Client: My target is a tail terminator protein from Caudoviricetes, the tailed phages: MDRRLQLHEILKALVPNVYFQQPPSNGMTYPCIVYKRDAEDTNHANNSVYRSKKRYQVEVIDRNPDSTIPDAVSKLPFCSFSRFFVVDNLNHDIYNLYF

My starting design is a nanobody: QVQLVESGGGLVQPGGSLRLSCVASGFTYSPNIRYRMGWFRQAPGKEREGLSRISSSSSGATSYSDSVKGRFTISRDNAKNTVYLQMNSLKPEDTAVYYCARESFDLITGEANNYWGQGTQVTVSS

Predicted starting complex, target first:
């Protein structure tokens, strides 16, 4: 299975609504996760593309400030919280994830 | 009438410190409302960004954006209905209007209502 599709299934285990890069044309359902490729992290000491992880930005969007989804995402391997913002009463929590 | 009032902004040299305060008033207790307090800022020509937030729960769990982690500290005094932001090691990039926010969610209706203060200016310049 493609690594992106493997990541997609991991994220769907945390929340039913998961979107890659672009939301659906008919709008988004909350809570949800939106994720996208960011930049590839290559370790020059390794000089091997097969060993590099790909970097994703993972965005959790939820109206509930007591949502447990951000905590569940933060527990993923190679995942760290980066920043947050609020738009239209929606909380956006942004993580960097290497997968 | 519900109100959040920020204070403590001003002009400070790089490397300096400021303590912001946010006094909340007029909010009625409801067992069905969950809420969180937070600090945000908006610099000219930029989107408003989250800096720090603190849970209303007894644990008082906090989180910080990467841009301020290690330099800023959020805290609260429930007896005074006040939330603080201690800002240390200030940089010119921290120049912005700083906003206090109360993020609320009604467990019964599913409605989210976010309340914002008027903002307080922080300017970091030599």
């Amino acid at each position: 299975m493609d690594r992106r599709l493997q990541l997609h299934e991991i994220l769907k285990a945390l929340v039913p609504n998961v979107y890659f890069q672009q939301p659906p044309s008919n709008g988004m359902t909350y809570p949800c996760i939106v994720y996208k490729r960011d930049a590839e992290d290559t370790n020059h000491a390794n000089n091997s593309v097969y060993r590099s992880k790909k970097r994703y930005q993972v965005e959790v969007i939820d109206r509930n400030p007591d949502s447990t989804i951000p905590d569940a995402v933060s527990k993923l391997p190679f995942c760290s919280f980066s920043r947050f913002f609020v738009v239209d009463n929606l909380n956006h929590d942004i993580y960097n994830l290497y997968f | 009438q519900v109100q959040l009032v920020e204070s403590g902004g001003g002009l400070v040299q790089p490397g300096g410190s400021l303590r912001l305060s946010c006094v909340a008033s007029g909010f009625t207790y409801s067992p069905n409302i969950r809420y969180r307090m937070g600090w945000f800022r908006q610099a000219p020509g930029k989107e408003r960004e989250g800096l720090s937030r603190i849970s209303s729960s007894s644990s008082g769990a906090t989180s910080y954006s990467d841009s301020v982690k290690g330099r800023f500290t959020i805290s609260r005094d429930n007896a005074k209905n006040t939330v603080y932001l201690q800002m240390n090691s200030l940089k010119p990039e921290d120049t912005a209007v700083y906003y206090c926010a109360r993020e609320s969610f009604d467990l019964i209706t599913g409605e989210a209502n976010n309340y914002w203060g008027q903002g307080t200016q922080v300017t970091v310049s030599s």

How does it sit on the target?

Consultant: The structures and binding effects we discuss are all computed predictions rather than measurements. Numbering runs sequentially along each chain, without an antibody scheme.

The nanobody's framework lies along a target strand. Binder G50 and D66 make backbone hydrogen bonds with target F84 and S82, respectively. Binder S65 rests against target R83, F40 against target F84, F85 and V86, and W116 against target V86.

In CDR1, R34 forms a salt bridge with the target's own D66, and R36 meets target P65. In CDR2, R53 lies against target F81 and F84 and pairs with target D93. In CDR3, F105 covers target R63, N64 and P65, A112 touches target R63, and both A112 and N114 hydrogen-bond to target N89.

Client: The first round is R36N. I'm worried it might wreck binding. Should I be?

Consultant: Yes, binding is predicted to worsen sharply. Binder R36 rests on target P65 and hydrogen-bonds to its backbone. With asparagine, the nanobody has no reliable placement. The much shorter side chain probably cannot reach that backbone, and it also lacks arginine's charge. The starting design remains the parent sequence, the best so far, on which the next swap is made.

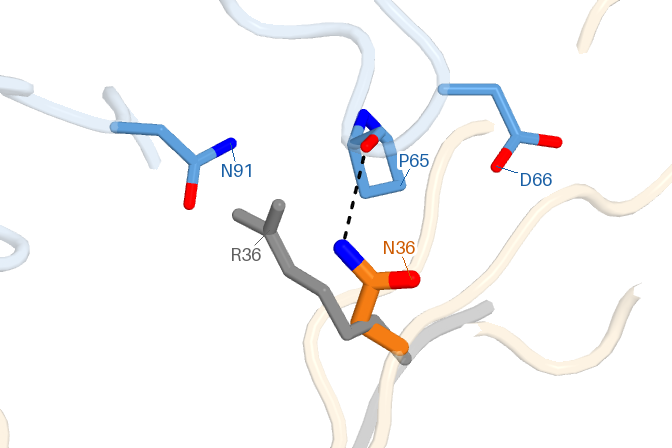
R36N is shown near target P65, D66 and N91, with the old side chain gray, the new one orange and target residues blue. Throughout, dashed lines are the polar contacts of just the one model drawn; the text goes by what most predictions agree on, which may be fewer bonds.

Client: Is binding better after Y35R, or not?

Consultant: Better, yes, by prediction. In CDR1, Y35 only grazes target P65, and arginine grazes both P65 and target D66. Elsewhere, binder R34 gains contact with P65, and binder E103 gains a hydrogen bond to target N91. Extra positive charge near the acidic D66 may help, though such light contact suggests the benefit could be indirect. Y35R joins the parent sequence.

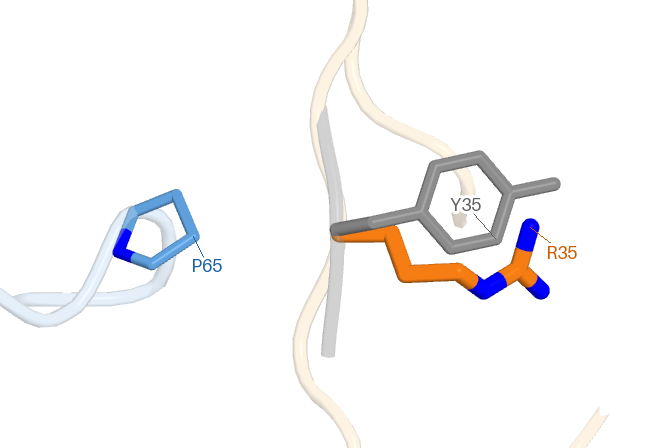
Y35R is shown beside target P65.

Client: Should I expect R53Y to boost binding?

Consultant: No, expect a steep decline. In the parent sequence, R53 lies against target F84 and forms a salt bridge with target D93. The tyrosine variant yields no trustworthy bound structure. A ring could plausibly suit F84, so I suspect the missing positive charge.

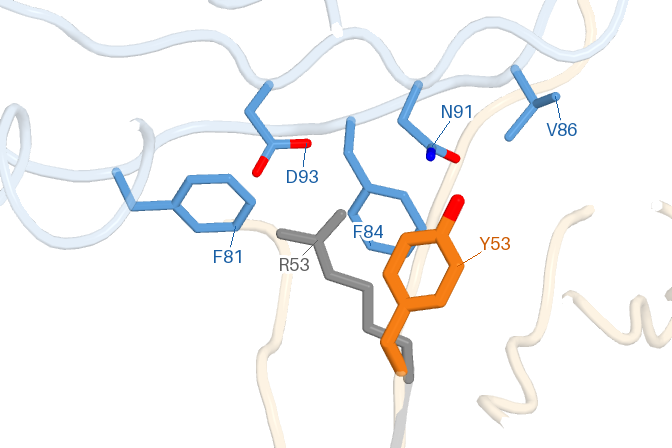
The R53Y variant is laid onto the earlier design's pose, near target F81, F84, V86, N91 and D93.

Client: I'm worried R53M, at the same spot, might hurt binding. Should I be?

Consultant: Yes, predicted binding is far worse. Methionine is long and flexible, like arginine's stem, but it cannot form the salt bridge to target D93. Again no dependable arrangement emerges, which suggests that a greasy contact with target F84 would not be enough.

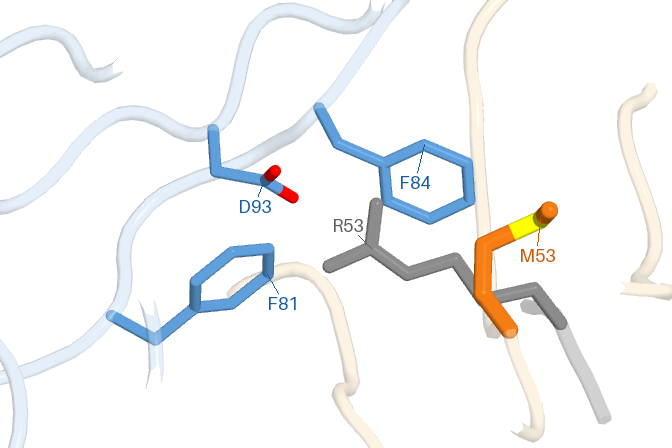
R53M is shown with target F81, F84 and D93.

Client: Is binding better after N114D, or not?

Consultant: It's predicted to be much worse. Both residues sit against target N89 and hydrogen-bond to it through their backbone, so the contacts don't explain the drop. One possibility is that aspartate, though similar in shape, pays a price for having its charge partly shielded from water.

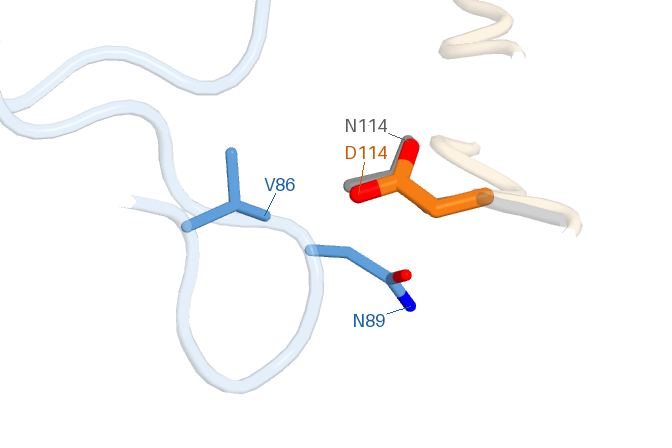
N114D is shown with target V86 and N89.

Client: Should I expect a boost from E103L?

Consultant: Yes, a boost is likely. In CDR3, E103 touches target P65 and hydrogen-bonds to target N91. Leucine gives up that bond, keeps P65 and adds target V86. Proline and valine offer a nonpolar surface, which probably suits leucine better than a charged carboxylate.

The neighbors adjust too. Binder R36 gains a salt bridge to target D66 as binder R34 loses its own. R34 also trades contact with target P65 for N64, and binder F105 leaves P65. The parent sequence now carries Y35R and E103L.

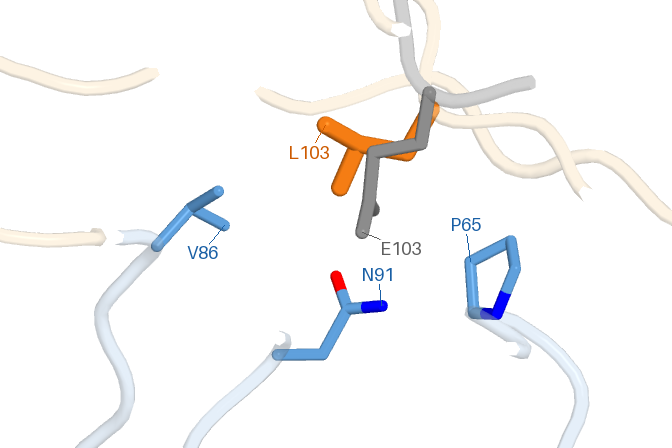
E103L is shown among target P65, V86 and N91.

Client: Should I worry that F105M might wreck binding?

Consultant: No, it seems to leave predicted binding about where it is. Methionine lies against target R63 and N64 just as phenylalanine does, and binder F40 picks up contact with target F85. An aromatic ring appears unnecessary at this position. With no clear gain, the parent sequence keeps F105.

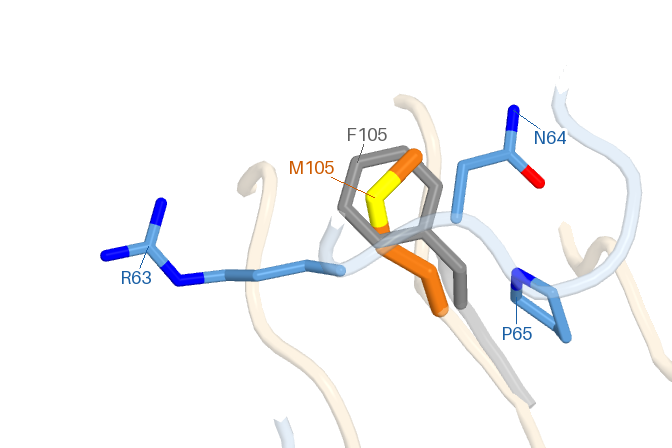
F105M is shown beside target R63, N64 and P65.

Client: Is binding better after L103W, or not?

Consultant: No, the prediction is far worse. Binder L103 fits against target P65 and V86, whereas tryptophan leaves the nanobody without a convincing docked position. Both are hydrophobic, so the likely trouble is a rigid double ring too large for the space.

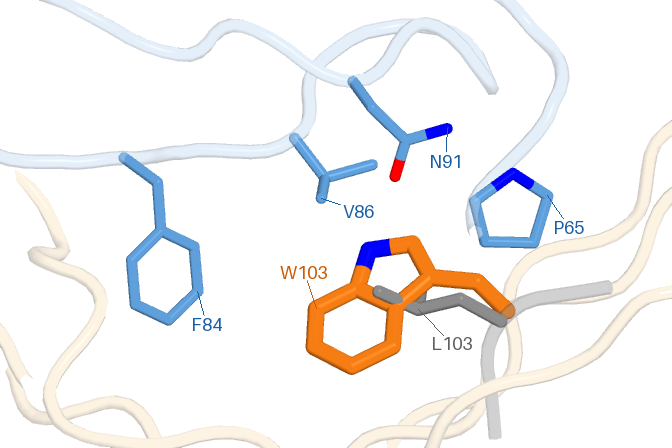
L103W is shown with target P65, F84, V86 and N91.

Client: Should I expect A112D to strengthen binding?

Consultant: No, expect a large decline. Binder A112 touches target N89 and so does aspartate, leaving no obvious cause in the contacts. As with N114D, an acid beside this target loop may be costly, since N89 has no opposite charge to offer.

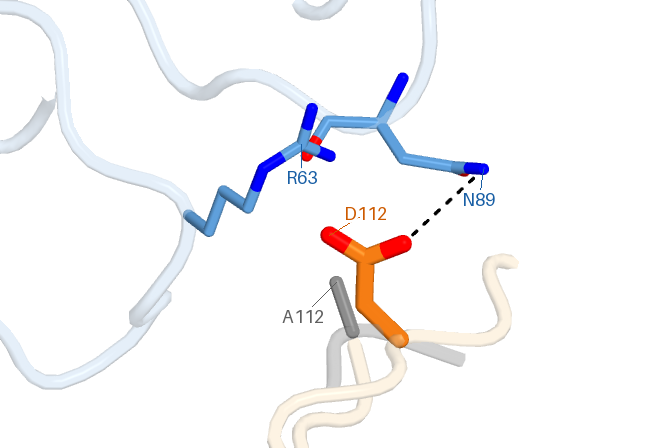
A112D is shown with target R63 and N89.

Client: The next round is R53W. Should I be worried about binding?

Consultant: Yes, it is predicted to weaken greatly. Tryptophan keeps arginine's contact with target F84 but loses the salt bridge to target D93. Binder R36 switches its salt bridge from target D66 to D93, and binder W116 loses target V86. It looks as though covering D93 with another arginine costs contacts elsewhere.

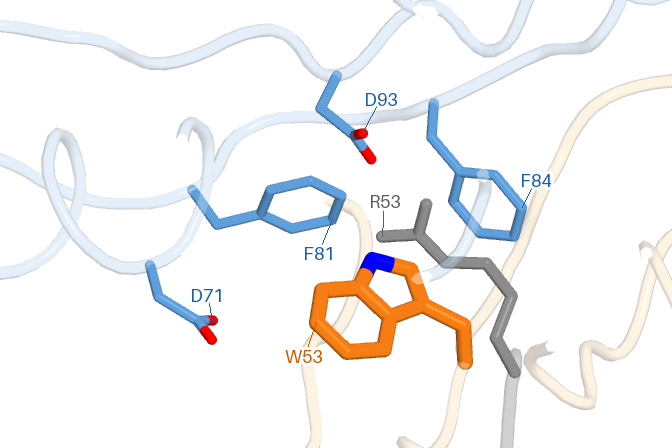
R53W is shown with target D71, F81, F84 and D93.

Client: Now that the parent sequence has L103, is binding better after R53Y, or not?

Consultant: Not better. It's again predicted to be far worse. This time there is a structure to read: tyrosine lies against target F81 and F84 and hydrogen-bonds to D93. Yet binder R36 again leaves target D66 for D93, and binder W116 parts from target V86. A neutral hydrogen bond appears to be a poor substitute for arginine's charge pairing.

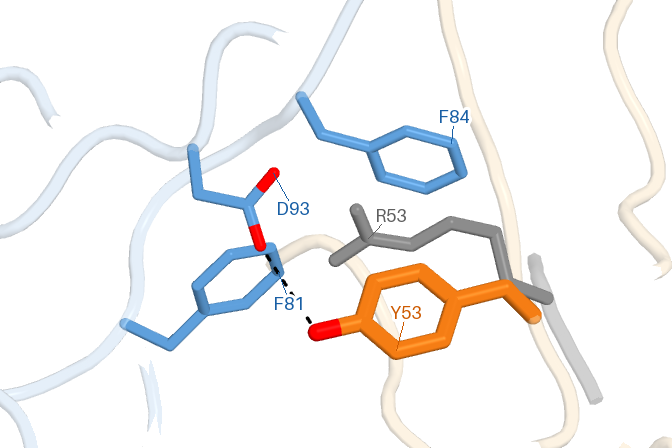
R53Y is shown with target F81, F84 and D93.

Client: Should I expect S104M to boost binding?

Consultant: No, expect essentially no change. Binder S104 only brushes target R63 and P65, and methionine only brushes P65. The longer side chain seems to find little to grip, so serine stays.

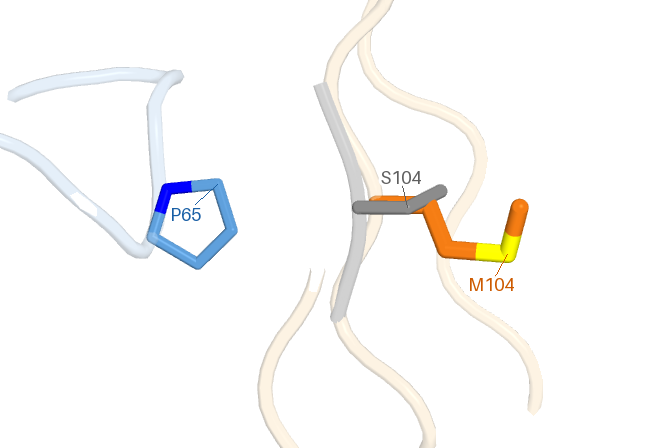
S104M is shown near target P65.

Client: I'm worried G110Y might spoil binding. Should I be?

Consultant: Yes, modelled binding falls a long way. Binder G110 just skims target R63. Tyrosine makes no consistent target contact, and the nanobody shifts position. Glycine permits backbone shapes that other residues resist, so CDR3 may need it to turn properly, or there may be no room for a ring.

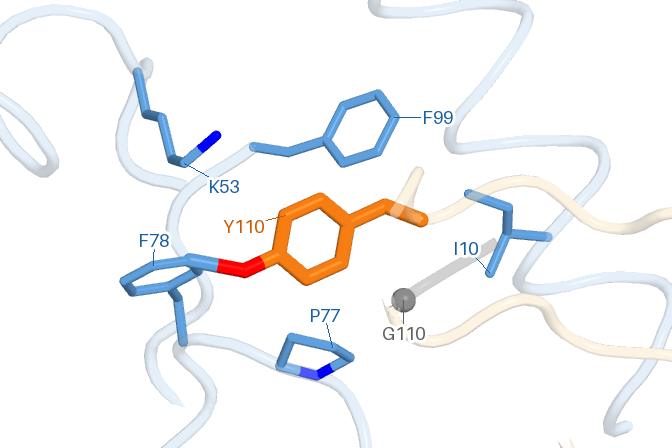
For G110Y, the old binder is laid onto the new pose, with target I10, K53, P77, F78 and F99 drawn.

Client: Is binding better after F105Y, or not?

Consultant: Not better; it's predicted to be about the same. Tyrosine keeps phenylalanine's contacts with target R63 and N64, and its hydroxyl gains no partner on the target. Together with F105M, this suggests that several sizeable side chains can cover this patch. The parent sequence keeps F105.

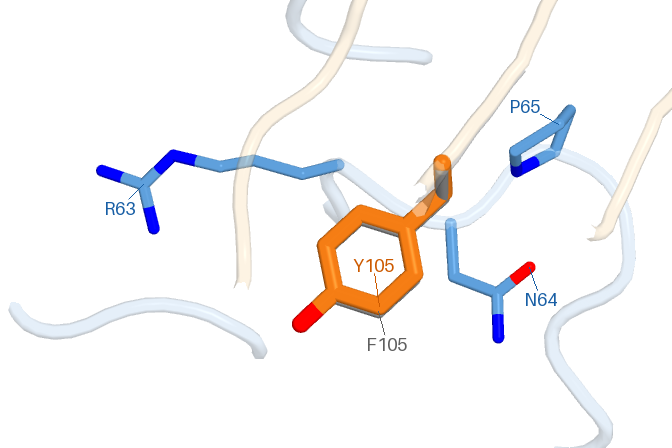
F105Y is shown beside target R63, N64 and P65.

Client: Should I expect a boost from R34T?

Consultant: No, expect little change. Binder R34 rests against target N64 and D66, while threonine hydrogen-bonds to N64 and still touches D66. In this parent sequence the salt bridge to target D66 comes from binder R36, which may be why R34's charge is dispensable. The swap is not carried forward.

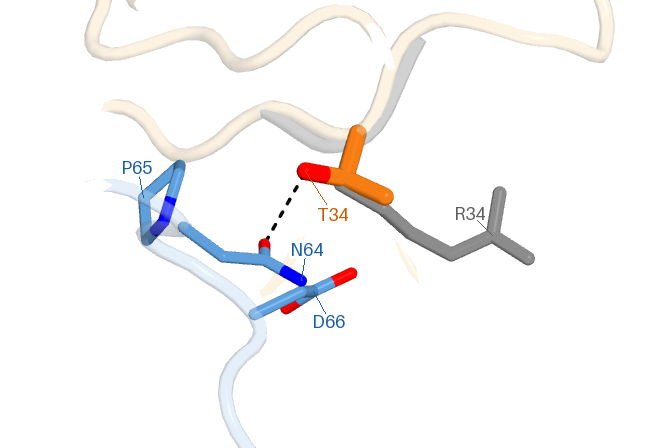
R34T is shown with target N64, P65 and D66.

Client: I'm worried R53H might wreck binding. Should I be?

Consultant: Yes, a large loss is predicted. Histidine still touches target F84, but a hydrogen bond replaces the salt bridge to target D93. Binder S63 gains contact with target F81, and binder F105 with target P65. Meanwhile binder R36 moves from target D66 to D93, and binder W116 loses target V86. Histidine is shorter than arginine and mostly neutral, so it probably shares the other replacements' weakness: no firm positive charge for D93.

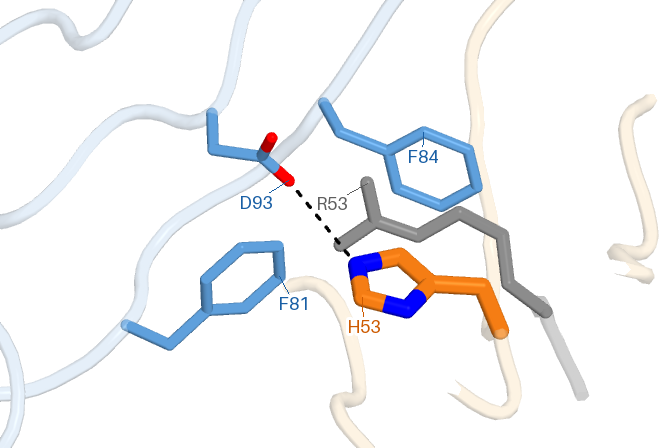
R53H is shown with target F81, F84 and D93.

Client: Which design comes out best overall?

Consultant: The one carrying Y35R and E103L. It is predicted to bind far better than the start, with a confidently modelled interface. Its sequence is: QVQLVESGGGLVQPGGSLRLSCVASGFTYSPNIRRRMGWFRQAPGKEREGLSRISSSSSGATSYSDSVKGRFTISRDNAKNTVYLQMNSLKPEDTAVYYCARLSFDLITGEANNYWGQGTQVTVSS

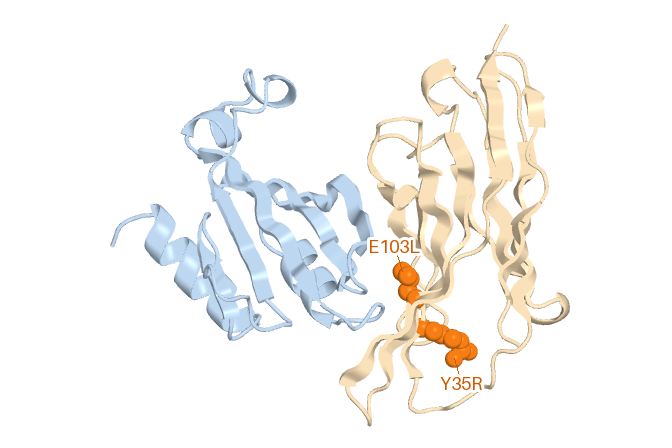
The whole final complex is shown with the target pale blue, the binder pale orange and the side chains changed by Y35R and E103L as orange spheres.

Client: So what does this target want from a binder?

Consultant: The predictions favor arginines facing its aspartates: binder R53 against target F84 and D93, and binder R36 against target P65 and D66. They favor a medium-sized nonpolar side chain, leucine, at binder position 103 against target P65 and V86, and arginine over tyrosine at binder position 35. The framework supplies backbone pairing through G50 and D66 and hydrophobic contact through F40 and W116, although no round tests those residues.

Binder positions 34, 104 and 105 tolerate the swaps tried, without predicted gain. On the binder, the predictions argue against uncharged replacements for R36 or R53, tryptophan's bulk at 103, a large ring in place of G110, and aspartate at 112 or 114 beside target N89.